# Tuning a minibinder against integration host factor subunit beta

The starting design was a 68-residue, three-helix minibinder against integration host factor subunit beta, part of a bacterial DNA-bending protein. All structures and effects described here were computed from models of the interface rather than measured.

Target sequence: MIRSELIQKIADENPHLYQRDVERIVNTVFEEVTNAMSRGDRVELRGFGAFSVKKRDARVGRNPRTGETVHVEEKHVPFFKTGKLLRDRLNGKEE

Starting design: HLTPKQFKFYKQQALFRYMYDTLRENGNFKDAALIRRLRVRMNRLARKIGANGGEITPADQREFESIM

A model of the two together, with the target as the first chain:
């Protein structure tokens, strides 16, 4: 998900906030997560899970509309793994 | 204009959204549904705070901490 999409979604959820405040909030979140992941680190959110990066290898595909060869470059994709505490909290009835 | 308390609250809301969207993009719809339950509570609380001129009451703060 790209930064501008997140900004728009948060603005929609908070119509009482100034756009500039929404941008500051989202930029902070994006930088905290992206900066740690760019170092190869996981961003652990205690009680919830962790963000990490998964590598998607470069590949060759085809445009289904034209049949033309398309080169899909190597890409680093955000990945989130939910933690046991969160799943137990929201799924489980066990204390 | 946002106080540190307000900024922390909305930062967490945005983080829950980012978790949700990331899980959906990963194809993990089961876990996305779990996060959505927290997002529903968080967004309802955000609407209450906005309706109160942005003021976070002690009760609002307790609900926020309960979501965390």
């Amino acid at each position: 998900m790209i930064r501008s999409e997140l900004i728009q979604k948060i603005a929609d959820e908070n119509p009482h906030l100034y756009q500039r405040d929404v941008e500051r909030i989202v930029n902070t979140v994006f930088e905290e997560v992206t900066n740690a992941m760019s170092r190869g680190d996981r961003v652990e959110l205690r009680g919830f899970g962790a963000f990490s990066v998964k590598k998607r290898d470069a590949r060759v595909g085809r445009n289904p509309r034209t049949g033309e060869t398309v080169h899909v470059e190597e890409k680093h994709v955000p990945f989130f793994k939910t933690g046991k505490l969160l799943r137990d909290r929201l799924n489980g009835k066990e204390e | 204009h946002l106080t540190p308390k307000q900024f922390k609250f909305y930062k967490q809301q945005a983080l829950f959204r980012y978790m949700y969207d990331t899980l959906r993009e990963n194809g993990n719809f089961k876990d996305a549904a779990l996060i959505r339950r927290l997002r529903v509570r968080m967004n309802r609380l955000a609407r209450k705070i906005g309706a109160n001129g942005g003021e976070i009451t002690p009760a609002d703060q307790r609900e926020f901490e309960s979501i965390m």

The binder's first helix made most of the contacts, running from the target's N-terminal helices to the strands bearing target Phe51 and Phe80. Its second helix lay against target Leu90, and its third reached target Arg89.

Each variant was built on the incumbent, the best design so far, and compared with it. Residues belong to the binder unless labelled as the target's.

## Tyr10Leu/Glu25Met

Tyr10 packed on target Asn14, Leu17 and Ile25 and hydrogen-bonded to target His16. Glu25 bonded to the backbone of target Met1. Should the binder carry both substitutions, the prediction ran, its affinity would fall. Leu10 and Met25 found nonpolar contacts, but both hydrogen bonds disappeared, a plausible cost. The starting design stayed.

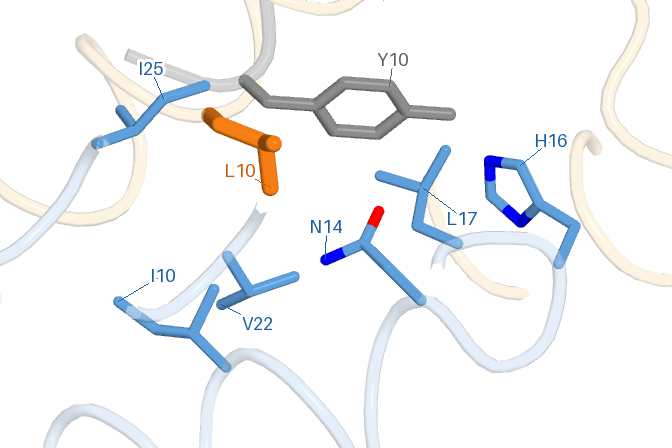
Tyr10Leu near target His16, Leu17 and Ile25, with the old side chain gray, the new one orange and target residues blue. These views use one predicted model apiece and draw its polar contacts as dashes; the text goes by what most predictions agree on, which may be fewer bonds.

## Ala14Phe/Asn26Val/Asn43His

Ala14 touched target Ile10, Asn26 bonded to the backbone of target Pro78 and Phe80, and Asn43 grazed target Glu13. Predicted affinity was far lower than the incumbent's. Phe14 reached more hydrophobic residues, but valine's side chain cannot hydrogen-bond, and Thr22 lost target Phe51 and Pro78. Gains in one patch apparently could not offset loosening along the strand.

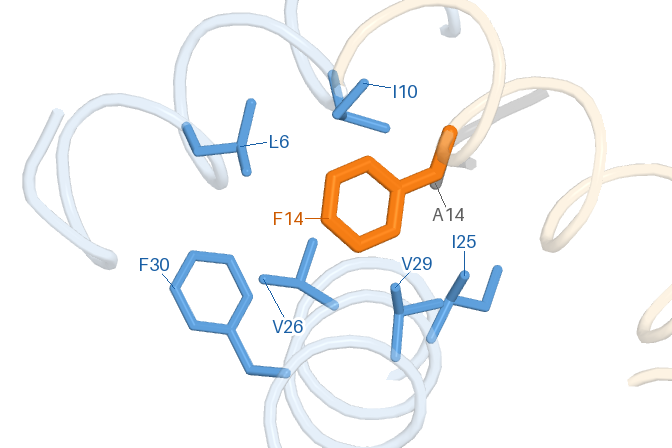
Ala14Phe among target Leu6, Ile10, Ile25 and Val29.

## Phe16Met/Glu25Trp/Ala46Tyr

Phe16 rested on target Phe48, Glu25 held target Met1, and Ala46 skimmed target Asn14 and His16. Modelled affinity after these substitutions was reduced. Met16 kept its partner, but the two new rings scarcely met the target, so the bond to target Met1 was probably given up for little return.

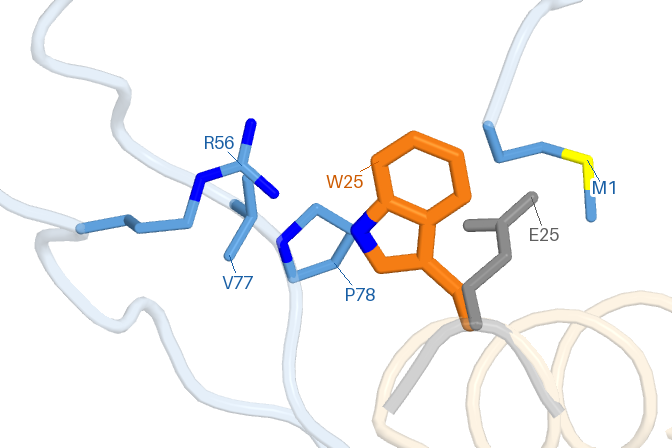
Glu25Trp near target Met1, Val77 and Pro78.

## Asp21Glu/Met68Gln

Asp21 touched target Met1 and formed a salt bridge with target Lys9, while Met68 brushed target Phe48 and Arg89. The pair boosted predicted affinity and became the incumbent. Gln68 packed on target Phe48 and made a backbone hydrogen bond with target Arg89, possibly securing the binder's tail. Glu21 lost the salt bridge, and neither substitution could be credited alone.

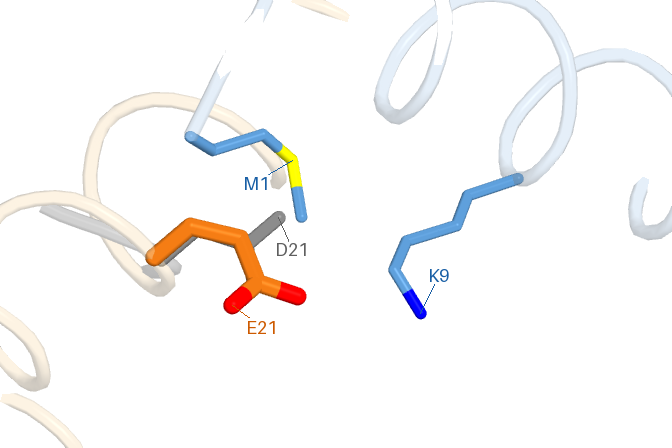
Asp21Glu beside target Met1 and Lys9.

## Gln12Leu/Tyr18Phe/Asn26Gln

Gln12 grazed target Phe48, Tyr18 sat among target Leu6, Phe30, Val33 and Phe51, and Asn26 gripped the strand's backbone. The binder bearing these substitutions was predicted to engage less tightly than the incumbent, which stayed. Leu12 found no steady partner, Phe18 added target Pro78, and Gln26 kept only the bond to target Phe80. These modest shifts did not identify a cause.

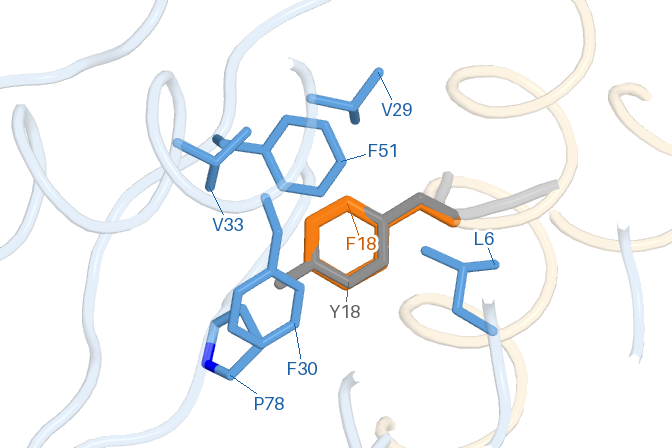
Tyr18Phe among target Leu6, Phe30, Val33 and Phe51.

## Thr22Leu/Leu23Ile/Asp31Leu

Thr22 nestled against target Phe51 and Pro78 through Phe80, and Leu23 against target Phe80 and Thr82. Asp31 hydrogen-bonded to target Thr82 and paired with target Arg87. Computed affinity worsened sharply. Leu22 retained only target Phe51, Ile23 hardly touched anything, and Leu31 lost both polar links. Asn26 also slipped, suggesting that shape mattered more here than hydrophobicity.

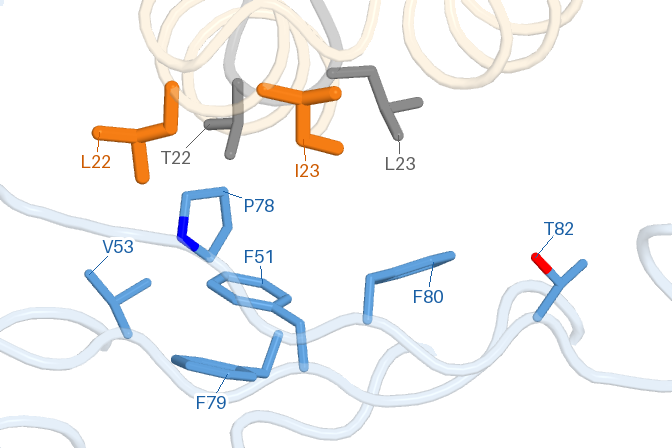
Thr22Leu and Leu23Ile by target Phe51, Pro78, Phe80 and Thr82.

## Phe7Leu/Leu38Ile/Arg39Lys

Phe7 covered target Arg24, Ile25 and Thr28, Leu38 spanned target Phe48 and Leu90, and Arg39 paired with target Glu13. With these substitutions, affinity was expected to fall. Leu7 only brushed target Ile25, Ile38 lost target Phe48, and Lys39 lost the salt bridge. Though chemically similar, the replacements seemed to lack the necessary reach or shape.

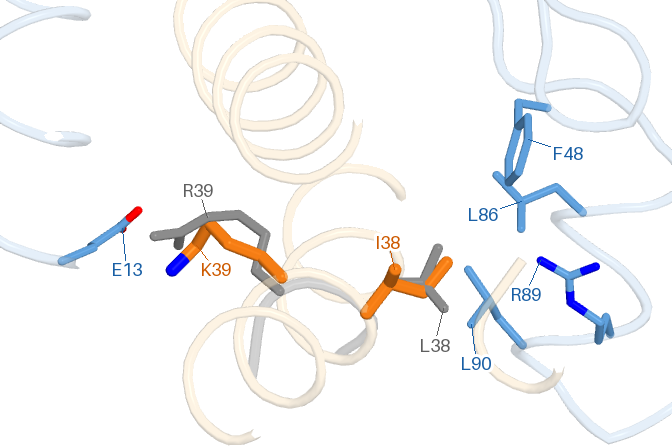
Leu38Ile and Arg39Lys near target Glu13, Phe48 and Leu90.

## Gln13Met/Arg17Phe/Arg37Ala

Gln13 bonded to target Asn14, and Arg37 to the backbone of target Leu90. Arg17 lay along target Leu6, Ile10 and the like-charged Lys9, forming a salt bridge with target Glu13. This variant's predicted affinity was lower than the incumbent's. Met13 and Phe17 still packed, while Ala37 lost contact. Removing three polar links probably outweighed any relief from charge repulsion.

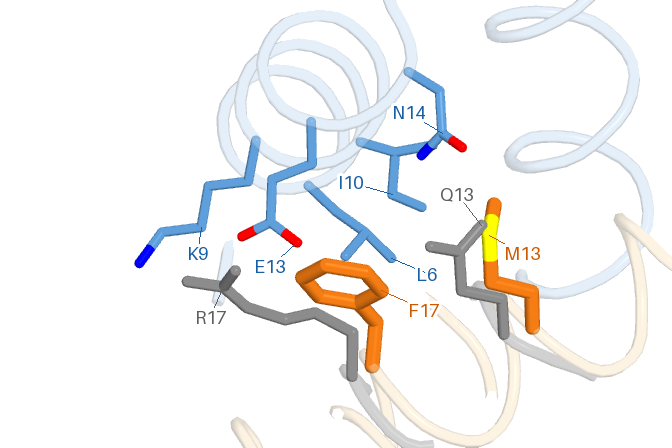
Arg17Phe and Gln13Met near target Lys9, Glu13 and Asn14.

## Asp31Glu/Leu38Tyr

Asp31 linked target Thr82 and Arg87, and Leu38 lay on target Phe48 and Leu90. Affinity after the two substitutions was reduced in the model. Glu31 kept its charge but neither polar link. Tyr38 added target Leu86, yet Met19 lost target Phe48 and Arg37 its hydrogen bond, perhaps because the larger side chains displaced their neighbours.

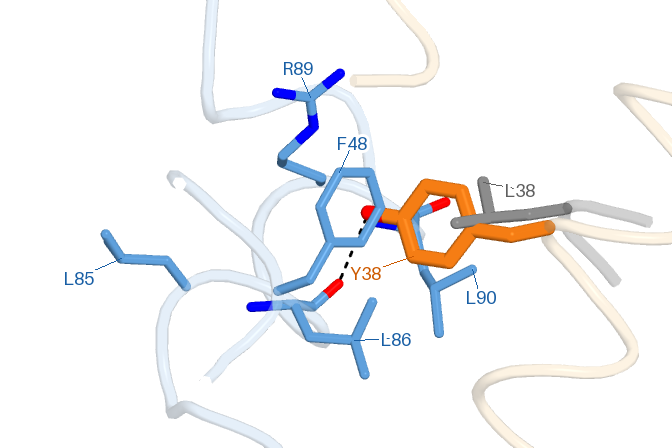
Leu38Tyr among target Phe48, Leu86 and Leu90.

## Phe16Ile/Glu25Ala/Leu38Lys

Phe16 and Leu38 shared target Phe48, and Glu25 bonded to target Met1. The substitutions compromised predicted affinity. Ile16 kept its contact, Ala25 had none, and Lys38 exchanged target Leu90 for Leu86, while Ile67 lost its backbone bond to target Arg89. Both the lost bonds and a charge in a hydrophobic patch may have contributed.

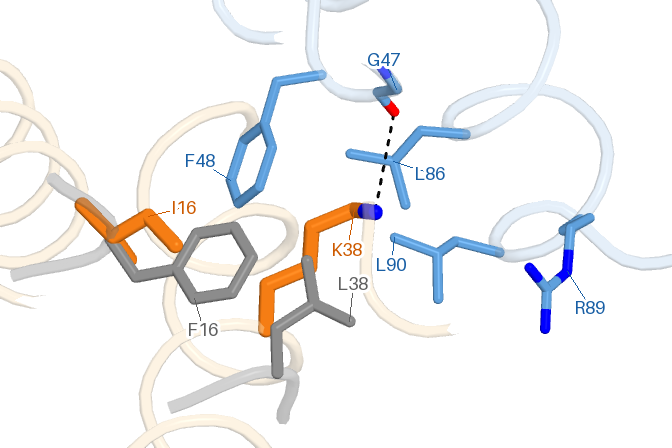
Leu38Lys and Phe16Ile around target Phe48, Leu86 and Leu90.

## Tyr10Ala/Lys11His/Arg17Asn

Tyr10 bonded to target His16, while Lys11 and Arg17 formed salt bridges with target Glu32 and Glu13, respectively. This binder was modelled as engaging less tightly than the incumbent. All three links vanished, Ala10 retained only target Ile25, and Phe7 loosened. Long side chains probably suited this face by combining packing with polar tips.

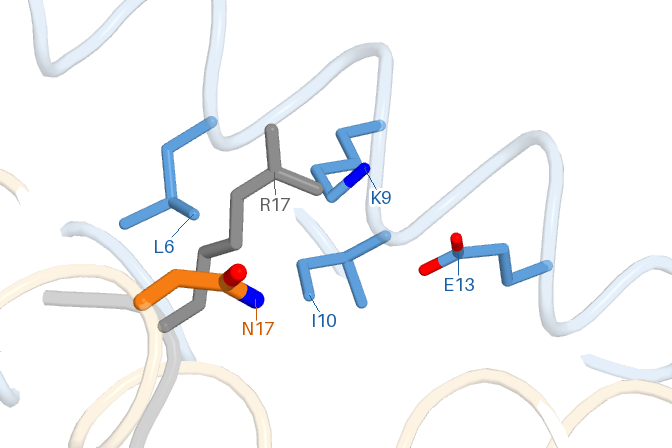
Arg17Asn near target Leu6, Lys9, Ile10 and Glu13.

## Leu2Asn/Asn26Asp/Ile67Thr

Leu2 touched target Asp21 and Ile25, Asn26 bonded to the strand, and Ile67 made a backbone bond with target Arg89. Predicted affinity worsened greatly, although the model could not place this binder reliably, leaving its contacts unknown. Aspartate lacks asparagine's hydrogen-bond donor and might be repelled by backbone carbonyls, but that explanation remained conjecture.

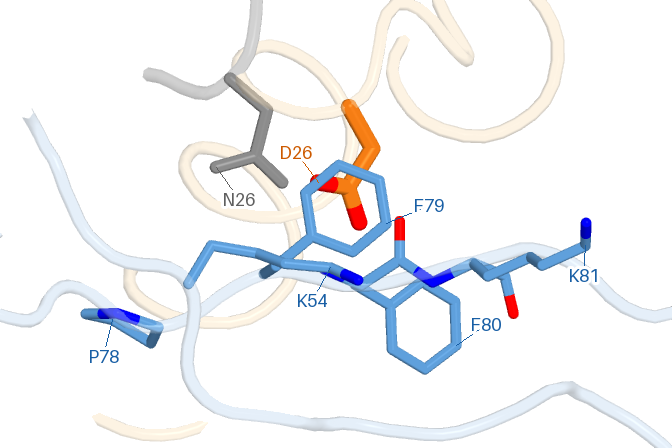
Asn26Asp, overlaid on the earlier design's pose, near target Pro78, Phe79 and Phe80.

## Lys11Asn/Thr22Tyr/Gln68Ile

Lys11 paired with target Glu32, Thr22 fitted against the strands, and Gln68 held target Phe48 and Arg89. With all three replaced, affinity was expected to fall steeply. Asn11 and Ile68 made only glancing contacts, Tyr22 kept just target Pro78, and Asn26 lost both backbone bonds. As with leucine, extra bulk at position 22 may have pushed the helix away.

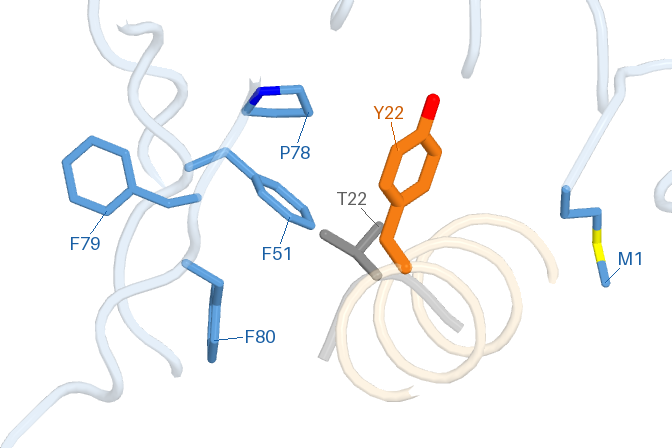
Thr22Tyr near target Phe51, Pro78, Phe79 and Phe80.

## Leu15Met/Met19Phe/Glu25Ile

Leu15 touched target Leu45, Met19 reached target Leu45, Phe48, Phe51 and Phe80, and Glu25 held target Met1. Computed affinity was lower than the incumbent's. Met15 shifted to target Val29, Phe19 lost target Phe48 and Phe80, and Ile25 made no hydrogen bond. A rigid ring may have fitted the aromatic cluster less well than flexible methionine.

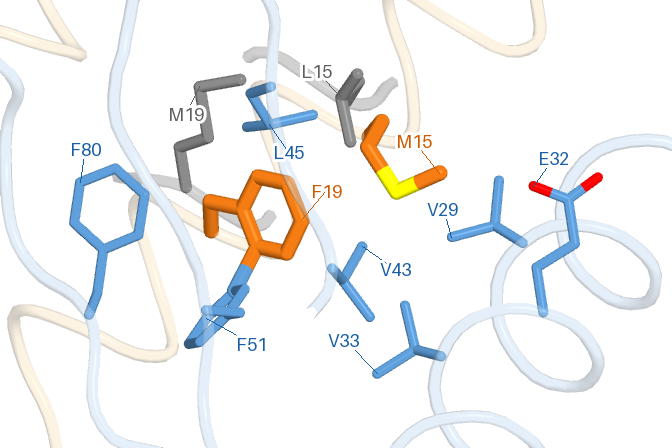
Met19Phe and Leu15Met near target Val29, Leu45, Phe51 and Phe80.

## His1Trp/Arg17Asp/Gln68Asp

His1 skimmed target Tyr18 and Asp21, Arg17 paired with target Glu13, and Gln68 bonded to target Arg89. Predicted affinity after these substitutions was greatly reduced. Trp1 and Asp68 made little contact, and Asp17 set a negative charge beside target Glu13. That repulsion and lost hydrophobic packing probably outweighed a new salt bridge between Glu21 and target Lys9.

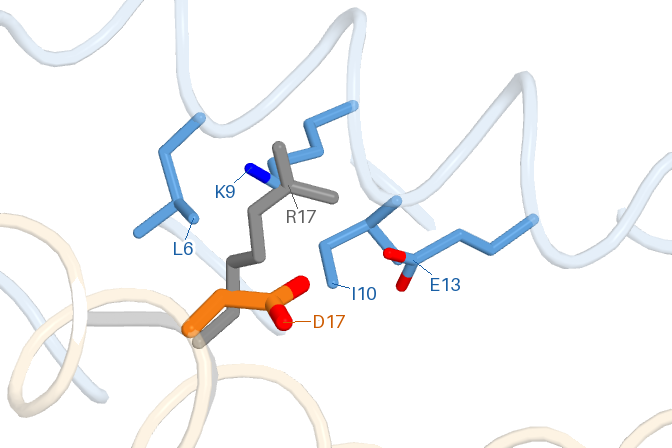
Arg17Asp near target Lys9 and Glu13.

## Phe7Leu/Tyr18Phe/Asp31Thr

Phe7 lay over target Arg24, Ile25 and Thr28, Tyr18 occupied the hydrophobic centre, and Asp31 linked target Thr82 and Arg87. The combination severely compromised modelled affinity. Leu7 again made scant contact, Phe18 lost target Leu6 and Phe30, and Thr31 traded polar links for packing. Phe18 had kept those partners earlier, so the loosening probably reflected the combination.

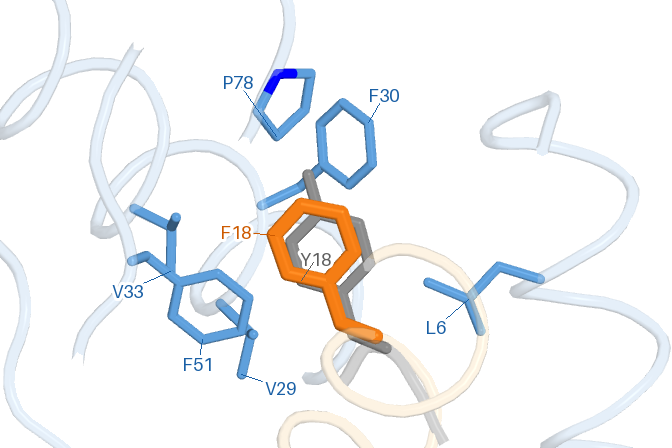
Tyr18Phe with target Leu6, Phe30, Val33 and Phe51.

## His1Ser/Asn26Gln/Gln61Glu

His1 only grazed the target, Asn26 bonded to the backbone of target Pro78 and Phe80, and Gln61 had no steady contact. The binder bearing these substitutions was predicted to engage more tightly than the incumbent, and replaced it. Gln26 kept target Phe79 and the bond to target Phe80, while Ser1 and Glu61 contributed little directly. The contacts did not explain the gain, and Asn26Gln had also appeared in a losing variant.

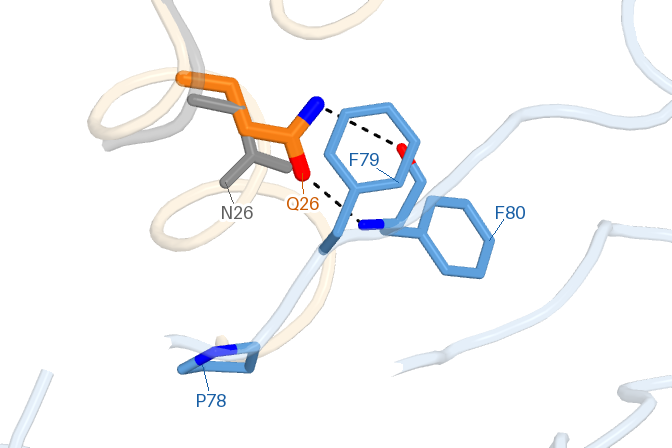
Asn26Gln beside target Pro78, Phe79 and Phe80.

## What the target wants from a binder

The best design carried His1Ser/Asp21Glu/Asn26Gln/Gln61Glu/Met68Gln. Its predicted affinity was far above that of the start, and its interface was confidently modelled.

Final design: SLTPKQFKFYKQQALFRYMYETLREQGNFKDAALIRRLRVRMNRLARKIGANGGEITPADEREFESIQ

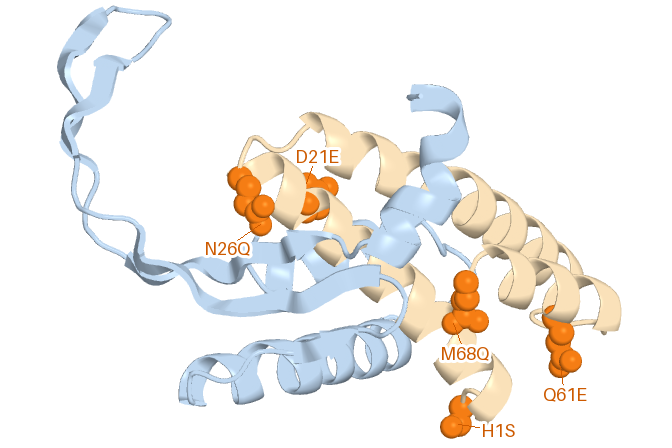
The final complex, with the target pale blue, the binder pale orange and side chains differing from the start as orange spheres.

Because substitutions came in groups, preferences at single positions remained inferences. The predictions favored a closely fitted hydrophobic centre: Tyr18 and flexible Met19 against the target's phenylalanines, small Thr22 and Leu23 along its strand, and Leu38 between target Phe48 and Leu90. Aromatic Phe7 and Tyr10 suited the target's N-terminal helices.

Around that centre, they favored long positive side chains at 11, 17 and 39 facing target Glu32 and Glu13, Glu25 at target Met1, and short Asp31 at target Thr82. An amide at 26 suited the strand's backbone, while Arg37 and a tail ending in Gln68 held target Leu90 and Arg89.

The predictions disfavored bulk at 22, a negative charge at 17, valine or aspartate at 26, and trading established polar links for extra hydrophobic contact.